The target was a TIGR03086 family protein from Streptomyces.

Target sequence: METQLDLEPAARQAAALLDGVRERHFDAPTPCAVYTVRDLLRHLLGLTVAFRDAARKDFGPATRTDPADPDAPRPEPAGDWRGRLRTQLDELVAAWREPAAWRGETEAGGITLPAPVAGAVALNEVFLHGWDLARATGQPYRADEATARASLALLAQSADAAERAATGFGPAVPVPPDAPLLERAVACSGRLPSWSPGGR

Starting minibinder: SDEEKLTIRIMALLFMANAYIYRVRQQVLLKGESDEKFDEEFEKIRANFIDRLREIVSEYPGADLEKLEKEVRKKLEEFHKKHKQ

Predicted complex (target, then binder):
């Protein structure tokens, strides 16, 4: 039957990083070449609402926003943004723990899609951008195997380089086939597993 | 420029389509369903992506919808064939 993807481990890691993200980091680069830390926080603040609402089948502006639209409005990491993002991560996890979230169709990015696909995408977003945030701010990151495996499964199909770039993915980085699952998933997304601020 | 923005959005749309078609194929295979069932599911996905493409293109008055839709339909068929194998 259907796999039991659970967003909680990735969401917990992302939430645990937030106290270590300071204003001095906001203009710093991240492993995602198109995002500074500030851009990454904007993106996380938006996507957590979008995929929470997708899980609930609560369609509206959040589920219709195209994240690839450079002109799309984005929430700012202002005020108690840490509290807001933690709350949104908790709501996202709870929403995708409802069995009904995984059935039928939903909407994300203005596209109607099978609900299990939306759940897999949501997990991958929280996972990879949690890793991005950790690397950009010098914090450790730990992934559970199920999350890393789900990310690999989503990303392993080949895709045109321009299509990958439009969604923030570079060409897959070669790693040994026996590398840890986290490194394999990160590398498959076009990120350098060894990435560090000011290095690479 | 509006042309650059539109190109980025269409490339992102194609990336998502490739991933969605792949995942739907995996679901069909997991359930032991036929290639014909995959073709049916593909047709639904294609319709949804073409509708979204038309919405996106409508935001850019100078864009050639006929040309772009033709190109996107070709890519969707390529994804269909690729993942059916």
């Amino acid at each position: 039957m259907e796999t039991q993807l659970d967003l909680e481990p990735a969401a917990r890691q992302a939430a645990a990083l937030l106290d270590g993200v300071r204003e001095r980091h906001f203009d710093a680069p991240t492993p995602c070449a198109v995002y500074t830390v500030r851009d990454l926080l904007r993106h996380l603040l938006g996507l957590t609402v979008a995929f929470r609402d997708a899980a609930r089948k609560d369609f509206g502006p959040a589920t219709r926003t195209d994240p690839a639209d450079p002109d799309a409005p984005r929430p700012e990491p202002a005020g108690d943004w840490r509290g807001r993002l933690r709350t949104q991560l908790d709501e996202l996890v709870a929403a995708w723990r409802e069995p009904a979230a995984w059935r039928g169709e939903t909407e994300a990015g203005g596209i109607t899609l099978p609900a299990p696909v939306a759940g897999a995408v949501a997990l991958n977003e929280v996972f990879l951008h949690g890793w991005d945030l950790a690397r950009a701010t010098g914090q450790p990151y730990r992934a559970d195997e199920a999350t890393a495996r789900a990310s690999l499964a989503l990303l392993a199909q080949s895709a045109d380089a321009a299509e990958r770039a439009a969604t923030g993915f570079g060409p897959a980085v070669p790693v040994p086939p026996d590398a840890p699952l986290l490194e394999r998933a990160v590398a498959c997304s076009g990120r350098l597993p060894s990435w560090s601020p000011g290095g690479r | 420029s509006d042309e650059e923005k539109l190109t980025i959005r269409i490339m992102a749309l194609l990336f998502m389509a490739n991933a969605y078609i792949y995942r739907v194929r995996q679901q069909v295979l997991l359930k032991g369903e036929s290639d014909e069932k995959f073709d049916e599911e593909f047709e639904k996905i294609r319709a949804n992506f073409i509708d979204r493409l038309r919405e996106i293109v409508s935001e850019y008055p100078g864009a050639d919808l006929e040309k772009l839709e033709k190109e996107v339909r070709k890519k969707l068929e390529e994804f269909h064939k690729k993942h059916k194998q």

All structures and binding outcomes here were computed, and none was measured.

The first trial put valine in place of Tyr20, a residue in the binder's first helix that rested against target Leu113. In this variant, the predicted interaction with the target was greatly strengthened. The valine touched both Leu113 and Pro114 on a target strand, and binder Arg52 gained a hydrogen bond to the backbone of target Gly110. A compact hydrophobic side chain probably let the helix settle against the strand better than a bulky ring did. This became the template, the design on which further swaps were made.

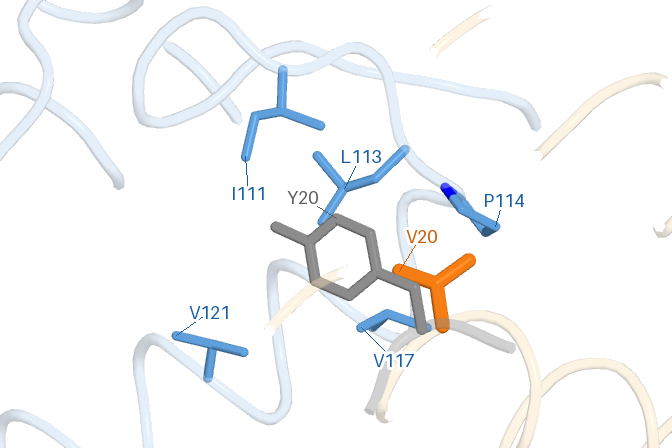
Valine in place of Tyr20 near target Leu113 and Pro114, with the old side chain gray, the new one orange and target residues blue. Throughout, dashed lines are the polar contacts of just the one model drawn; only those that persist from model to model count as bonds in the text.

Trial 2 combined lysine in place of Arg9 with histidine in place of Ala19, both in the first helix. Arg9 had formed salt bridges with target Asp66 and Asp69 and touched Ala68 in the same loop, while Ala19 only grazed target Gln157. Carrying both swaps, the binder was predicted to be severely impaired relative to the template. Neither new residue held a steady contact, and binder Arg52 lost its bond to target Gly110. Lysine may have been unable to span two carboxylates as arginine's broad guanidinium group did, though the histidine could also have contributed.

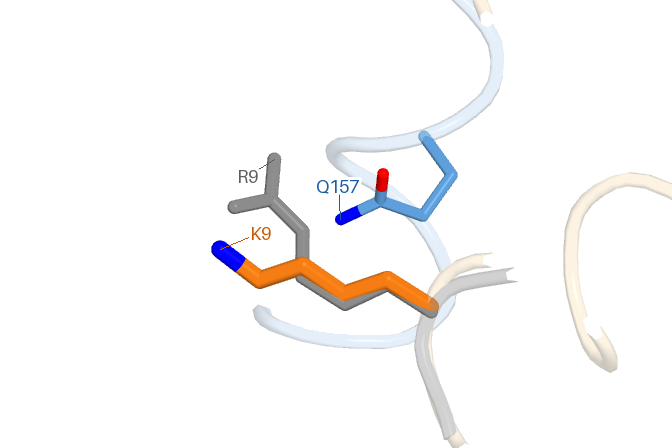
Lysine in place of Arg9, with the template overlaid on the variant's pose and target Gln157 drawn.

Next came valine in place of Phe49, which lay against target Ile111 from the binder's second helix. Against the template, modelled binding came out worse. The valine made no lasting target contact, and binder Arg52 lost its hydrogen bond to the backbone of target Gly109. Hydrophobic character alone seemed insufficient here without the reach of the ring.

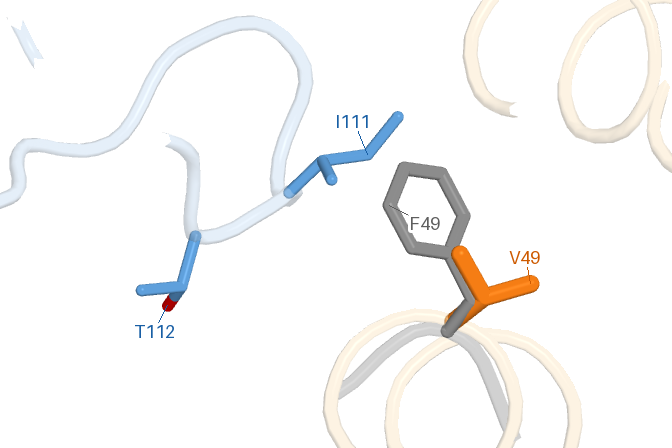
Valine in place of Phe49, with target Ile111 and Thr112.

Trial 4 put leucine in place of Ala19, the first-helix residue that just brushed target Gln157. Predicted affinity showed an improvement over the template. The leucine reached Leu154 on a target helix, although binder Met16 lost contact with target Val121. The longer nonpolar side chain likely covered a hydrophobic spot that alanine had left open. Leu19 joined Val20 in the template.

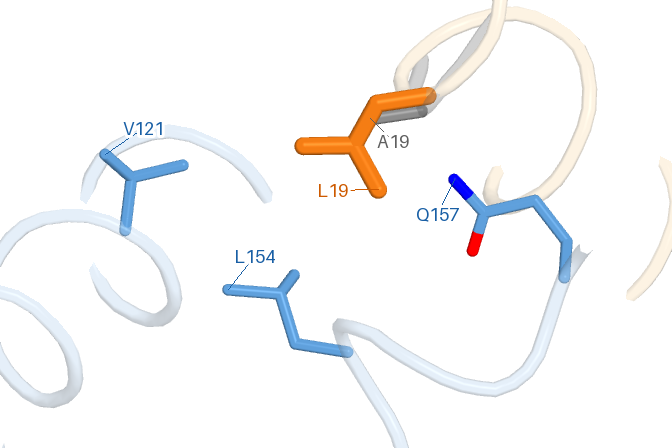
Leucine in place of Ala19, with target Val121, Leu154 and Gln157.

In trial 5, asparagine went in place of Met11, which leaned from the first helix onto target Ala162 and Glu163. The computed interaction with the target was essentially preserved. Asparagine touched the same two residues, and binder Ile8 settled against target Ala166. This contact apparently did not require a hydrophobic side chain, but with no clear gain the template kept methionine.

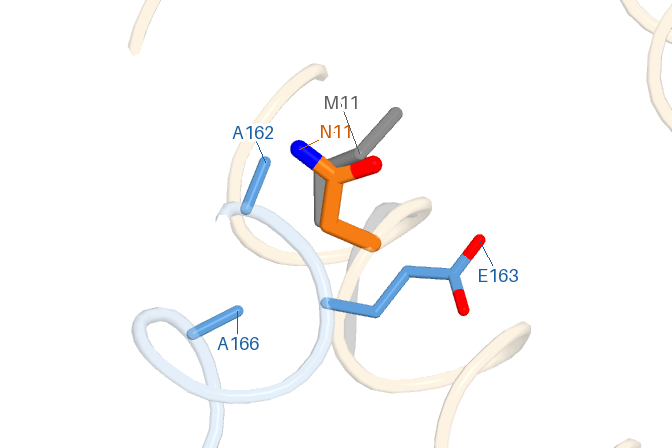
Asparagine in place of Met11, with target Ala162, Glu163 and Ala166.

Trial 6 put histidine in place of Phe79, a third-helix residue in marginal contact with target Glu163. With this swap, the binder was about unchanged in predicted binding. Histidine formed a hydrogen bond to that glutamate, but several other contacts shifted, and binder Asn18 lost its bond to the backbone of target Ser158. The gains and losses may have cancelled, and the swap was not kept.

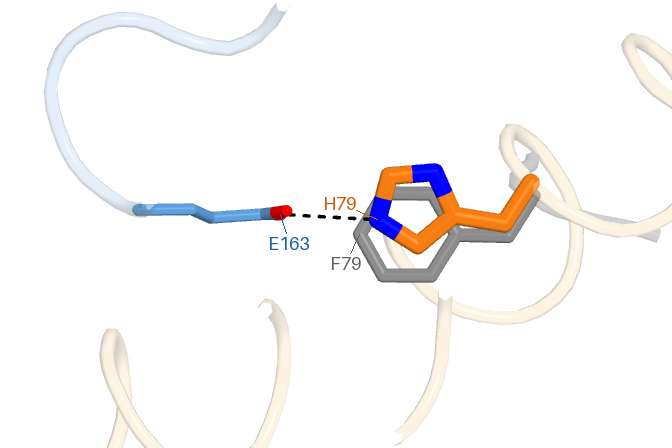
Histidine in place of Phe79, with target Glu163.

Trial 7 placed isoleucine in place of Lys5, near the start of the binder's first helix. The lysine had lain along target Pro70 and Asp71, forming a salt bridge with the latter. Compared with the template, the prediction was far worse. The binder took a different pose, with the isoleucine against target Leu5 and Ala150. Since isoleucine offered an aspartate no polar partner, the swap plausibly removed an anchor that had helped orient the binder on the acidic loop.

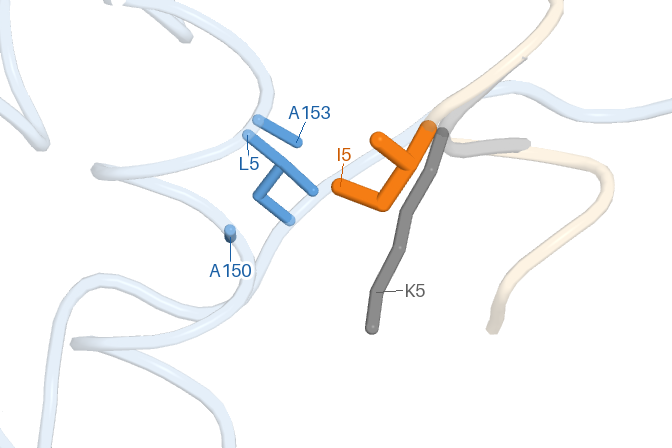
Isoleucine in place of Lys5, with the template overlaid on the variant's pose near target Leu5, Ala150 and Ala153.

Trial 8 paired alanine in place of Val20 with serine in place of Arg52. Val20 had touched target Leu113 and Pro114, while Arg52 reached from the second helix to hydrogen bond with the backbone of target Gly109 and Gly110. Expected affinity declined steeply from the template. The variant could not be placed reliably on the target, so there were no new contacts to interpret. Shortening both side chains presumably cost packing and hydrogen bonds together, but their separate effects were not resolved.

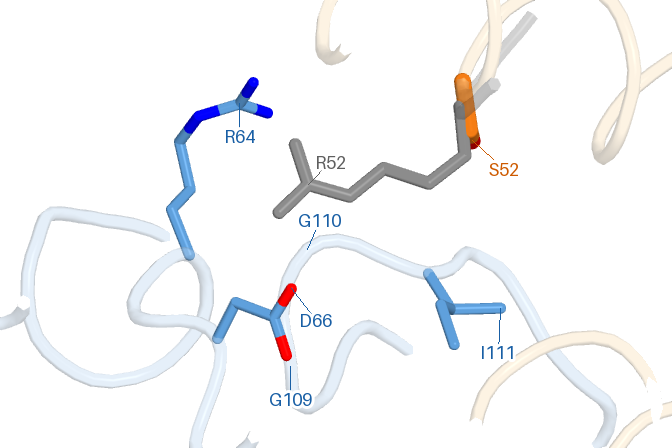
Serine in place of Arg52, with the variant overlaid on the template's pose near target Gly109, Gly110 and Ile111.

The swap in trial 9 was histidine in place of Asn48, a second-helix residue that sat against target Thr112. In this variant, the modelled interaction was greatly weakened. The binder docked differently, with the histidine touching target Asp160 and hydrogen bonding to target Glu163. The ring may have fitted poorly beside the strand, and a new hydrogen bond in another pose evidently did not compensate.

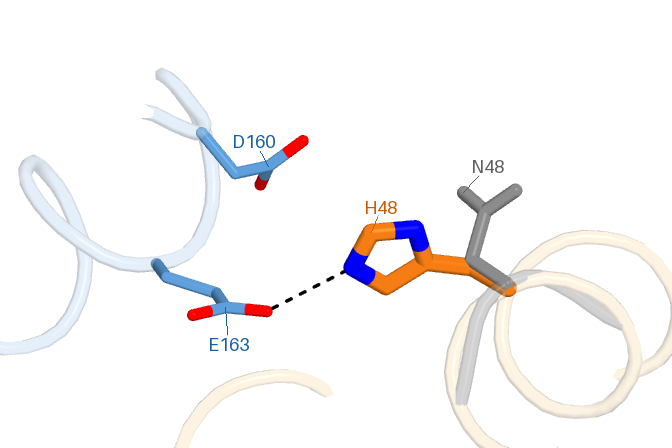
Histidine in place of Asn48, with the template overlaid on the variant's pose near target Asp160 and Glu163.

Trial 10 put arginine in place of Met11, over target Ala162 and Glu163. Carrying arginine, the binder was predicted to bind about as well as the template. Both contacts remained, while binder Arg52 lost its bond to target Gly110. A positive charge beside a glutamate might have looked attractive, but no salt bridge appeared, which may explain the lack of benefit. Methionine stayed.

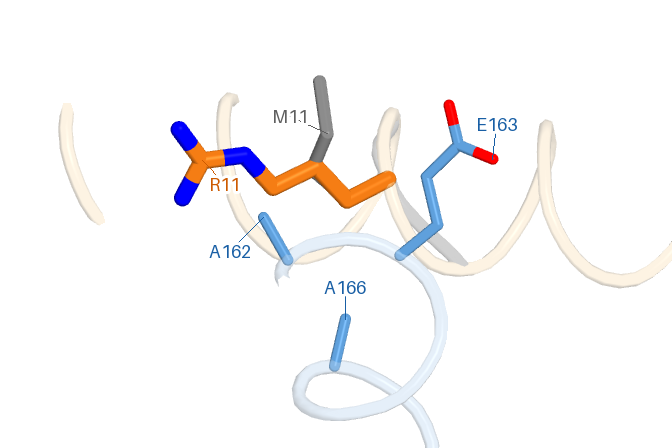
Arginine in place of Met11, with target Ala162, Glu163 and Ala166.

Trial 11 brought tyrosine in place of Arg23 and lysine in place of Phe79. Arg23, in the first helix, had contacted target Val117 and Leu154, and Phe79 had skimmed target Glu163. Set against the template, computed binding came out better. The tyrosine lay across target Pro114, Pro116 and Val117, and the lysine formed a salt bridge with target Glu163. Among other shifts, binder Met16 regained target Val121, binder Val20 lost target Leu113, and binder Asn48 exchanged its packing against target Thr112 for a backbone hydrogen bond. An aromatic ring plausibly suited the proline-rich patch, as a positive charge suited the glutamate, but neither swap was tested alone. Both entered the template.

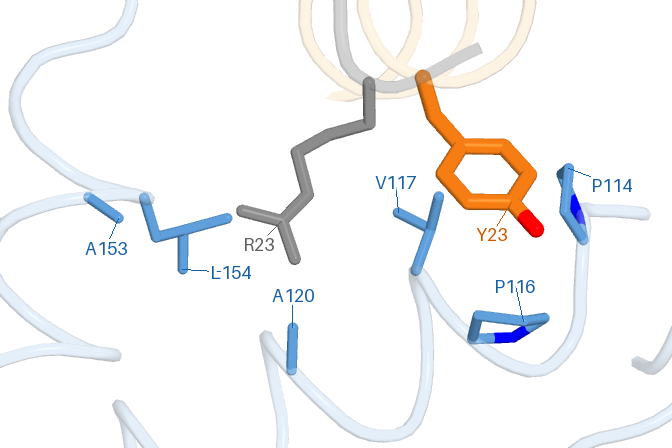
Tyrosine in place of Arg23, with target Pro114, Pro116, Val117 and Leu154.

In trial 12, arginine went in place of Tyr22, which rested on target Gln157 from the first helix. Predicted affinity showed no real departure from the template. Arginine kept that contact and hydrogen bonded to the backbone of target Ala153 and Leu154. Binder Asn18 also bonded to target Gln157, while binder Met16 lost target Val121. The added polar bonds may only have repaid the cost of displacing water, and the swap was not carried forward.

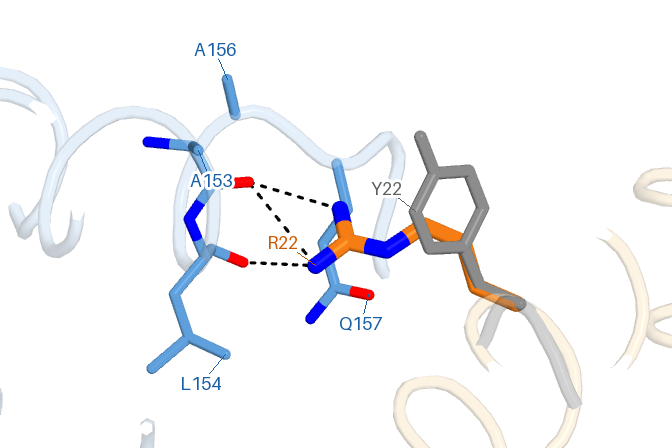
Arginine in place of Tyr22, with target Ala153, Leu154 and Gln157.

Trial 13 put threonine in place of Ile56, a second-helix residue that scarcely reached target Asp66. The predicted interaction was largely preserved. Threonine had no steady target contact, and binder Arg52 lost its bond to target Gly109. The position seemed too peripheral to matter much, and the template kept isoleucine.

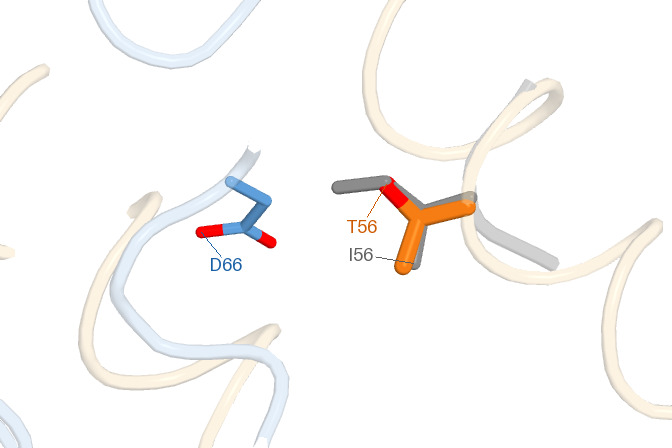
Threonine in place of Ile56, with target Asp66.

Trial 14 tested phenylalanine in place of Met11, again opposite target Ala162 and Glu163. With the ring installed, the binder was effectively unchanged in modelled binding, so the template stood. Phenylalanine touched the same pair as methionine, asparagine and arginine had. Such different side chains behaving alike suggested a tolerant surface contact.

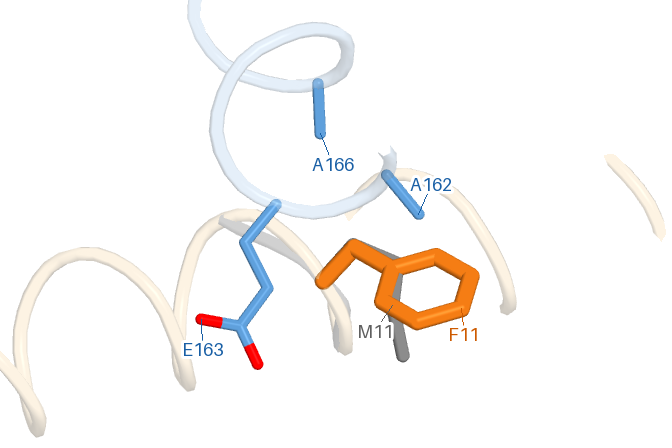
Phenylalanine in place of Met11, with target Ala162, Glu163 and Ala166.

Trial 15 combined histidine in place of Lys5 with lysine in place of Leu14, both in the first helix. Lys5 had touched target Pro70 and paired with target Asp71, while Leu14 lay against target Glu163. Relative to the template, predicted binding was roughly equivalent. Histidine retained the proline contact and hydrogen bonded to the aspartate, and the new lysine touched the glutamate without a salt bridge. Taken with the isoleucine result, this suggested that a polar partner for target Asp71 mattered more than lysine specifically, although the second swap complicated the comparison. Neither was kept.

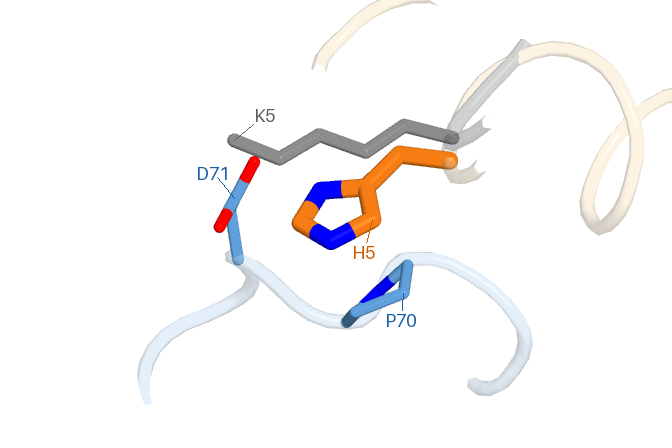
Histidine in place of Lys5, with target Pro70 and Asp71.

Trial 16 put valine in place of Ile8 in the first helix and leucine in place of Lys82 in the third. Ile8 had made glancing contact with target Ala68 and Ala166, as had Lys82 with target Ala159. Computed affinity stayed close to that of the template. The valine sat against target Ala166, and the leucine found no steady partner. Both positions probably contributed little, and the swaps were set aside.

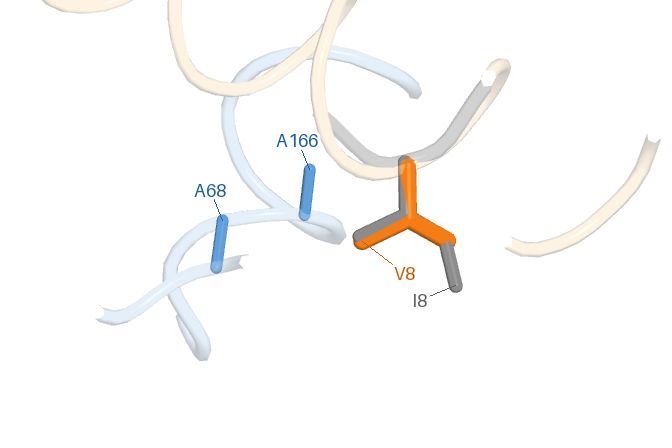
Valine in place of Ile8, with target Ala68 and Ala166.

Trial 17 paired asparagine in place of Phe15 with tryptophan in place of Val20. Phe15, midway along the first helix, had nestled among target Glu163, Arg164, Thr167 and Phe169, while Val20 touched target Pro114. In this variant, the predicted interaction was weakened. Asparagine hydrogen bonded to target Ser158 and still touched target Glu163 and Thr167, but lost the other two partners. Tryptophan spread over target Thr112, Leu113 and Pro114. The cause could have been lost aromatic packing at position 15, renewed bulk at position 20, or both.

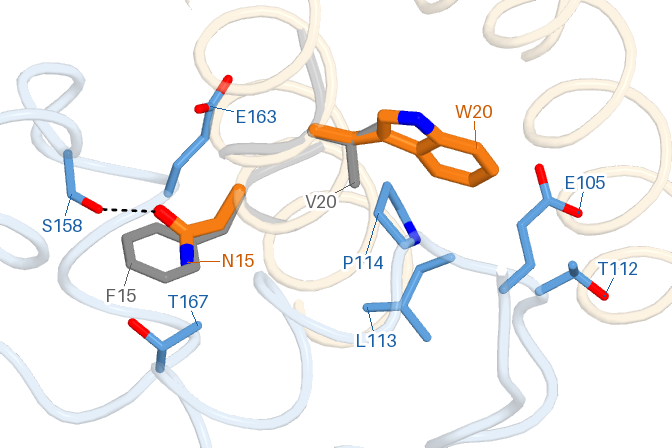
Asparagine in place of Phe15 and tryptophan in place of Val20, with target Thr112, Leu113, Pro114, Ser158, Glu163 and Thr167.

The best design overall was the template from trial 11, carrying Leu19, Val20, Tyr23 and Lys79. It was predicted to bind far better than the starting design, and its interface was modelled with confidence.

Final sequence: SDEEKLTIRIMALLFMANLVIYYVRQQVLLKGESDEKFDEEFEKIRANFIDRLREIVSEYPGADLEKLEKEVRKKLEEKHKKHKQ

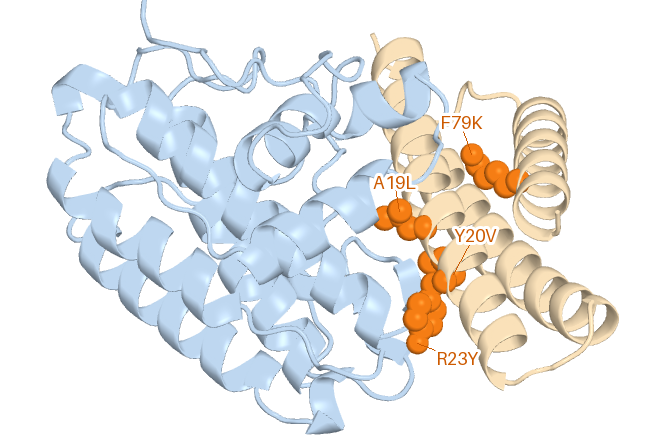
The final complex, with the target pale blue, the binder pale orange and side chains that differ from the start as orange spheres.

For this target, the predictions favored a first helix with well-sized hydrophobic side chains. That meant a compact valine at binder position 20 beside target Pro114, leucine at 19 reaching target Leu154, and probably an aromatic ring at 15 against target Phe169. On the second helix, they favored phenylalanine over valine at 49 to cover target Ile111. Tyrosine at 23 on the target's prolines and lysine at 79 opposite target Glu163 were favored as a pair.

Around that packing, the predictions favored keeping the binder's polar anchors: lysine or histidine at 5 for target Asp71, asparagine at 48 beside target Thr112, and, on the evidence of double swaps, arginine at 9 for the acidic loop and at 52 for the glycine backbone. Binder positions 8, 11, 14, 22, 56 and 82 tolerated the swaps tried, and extra hydrogen bonds alone did not ensure better predicted binding. The changes to avoid appeared to be bulky rings at 20 or 48, a nonpolar residue at 5, and shorter side chains at 9, 15, 49 or 52.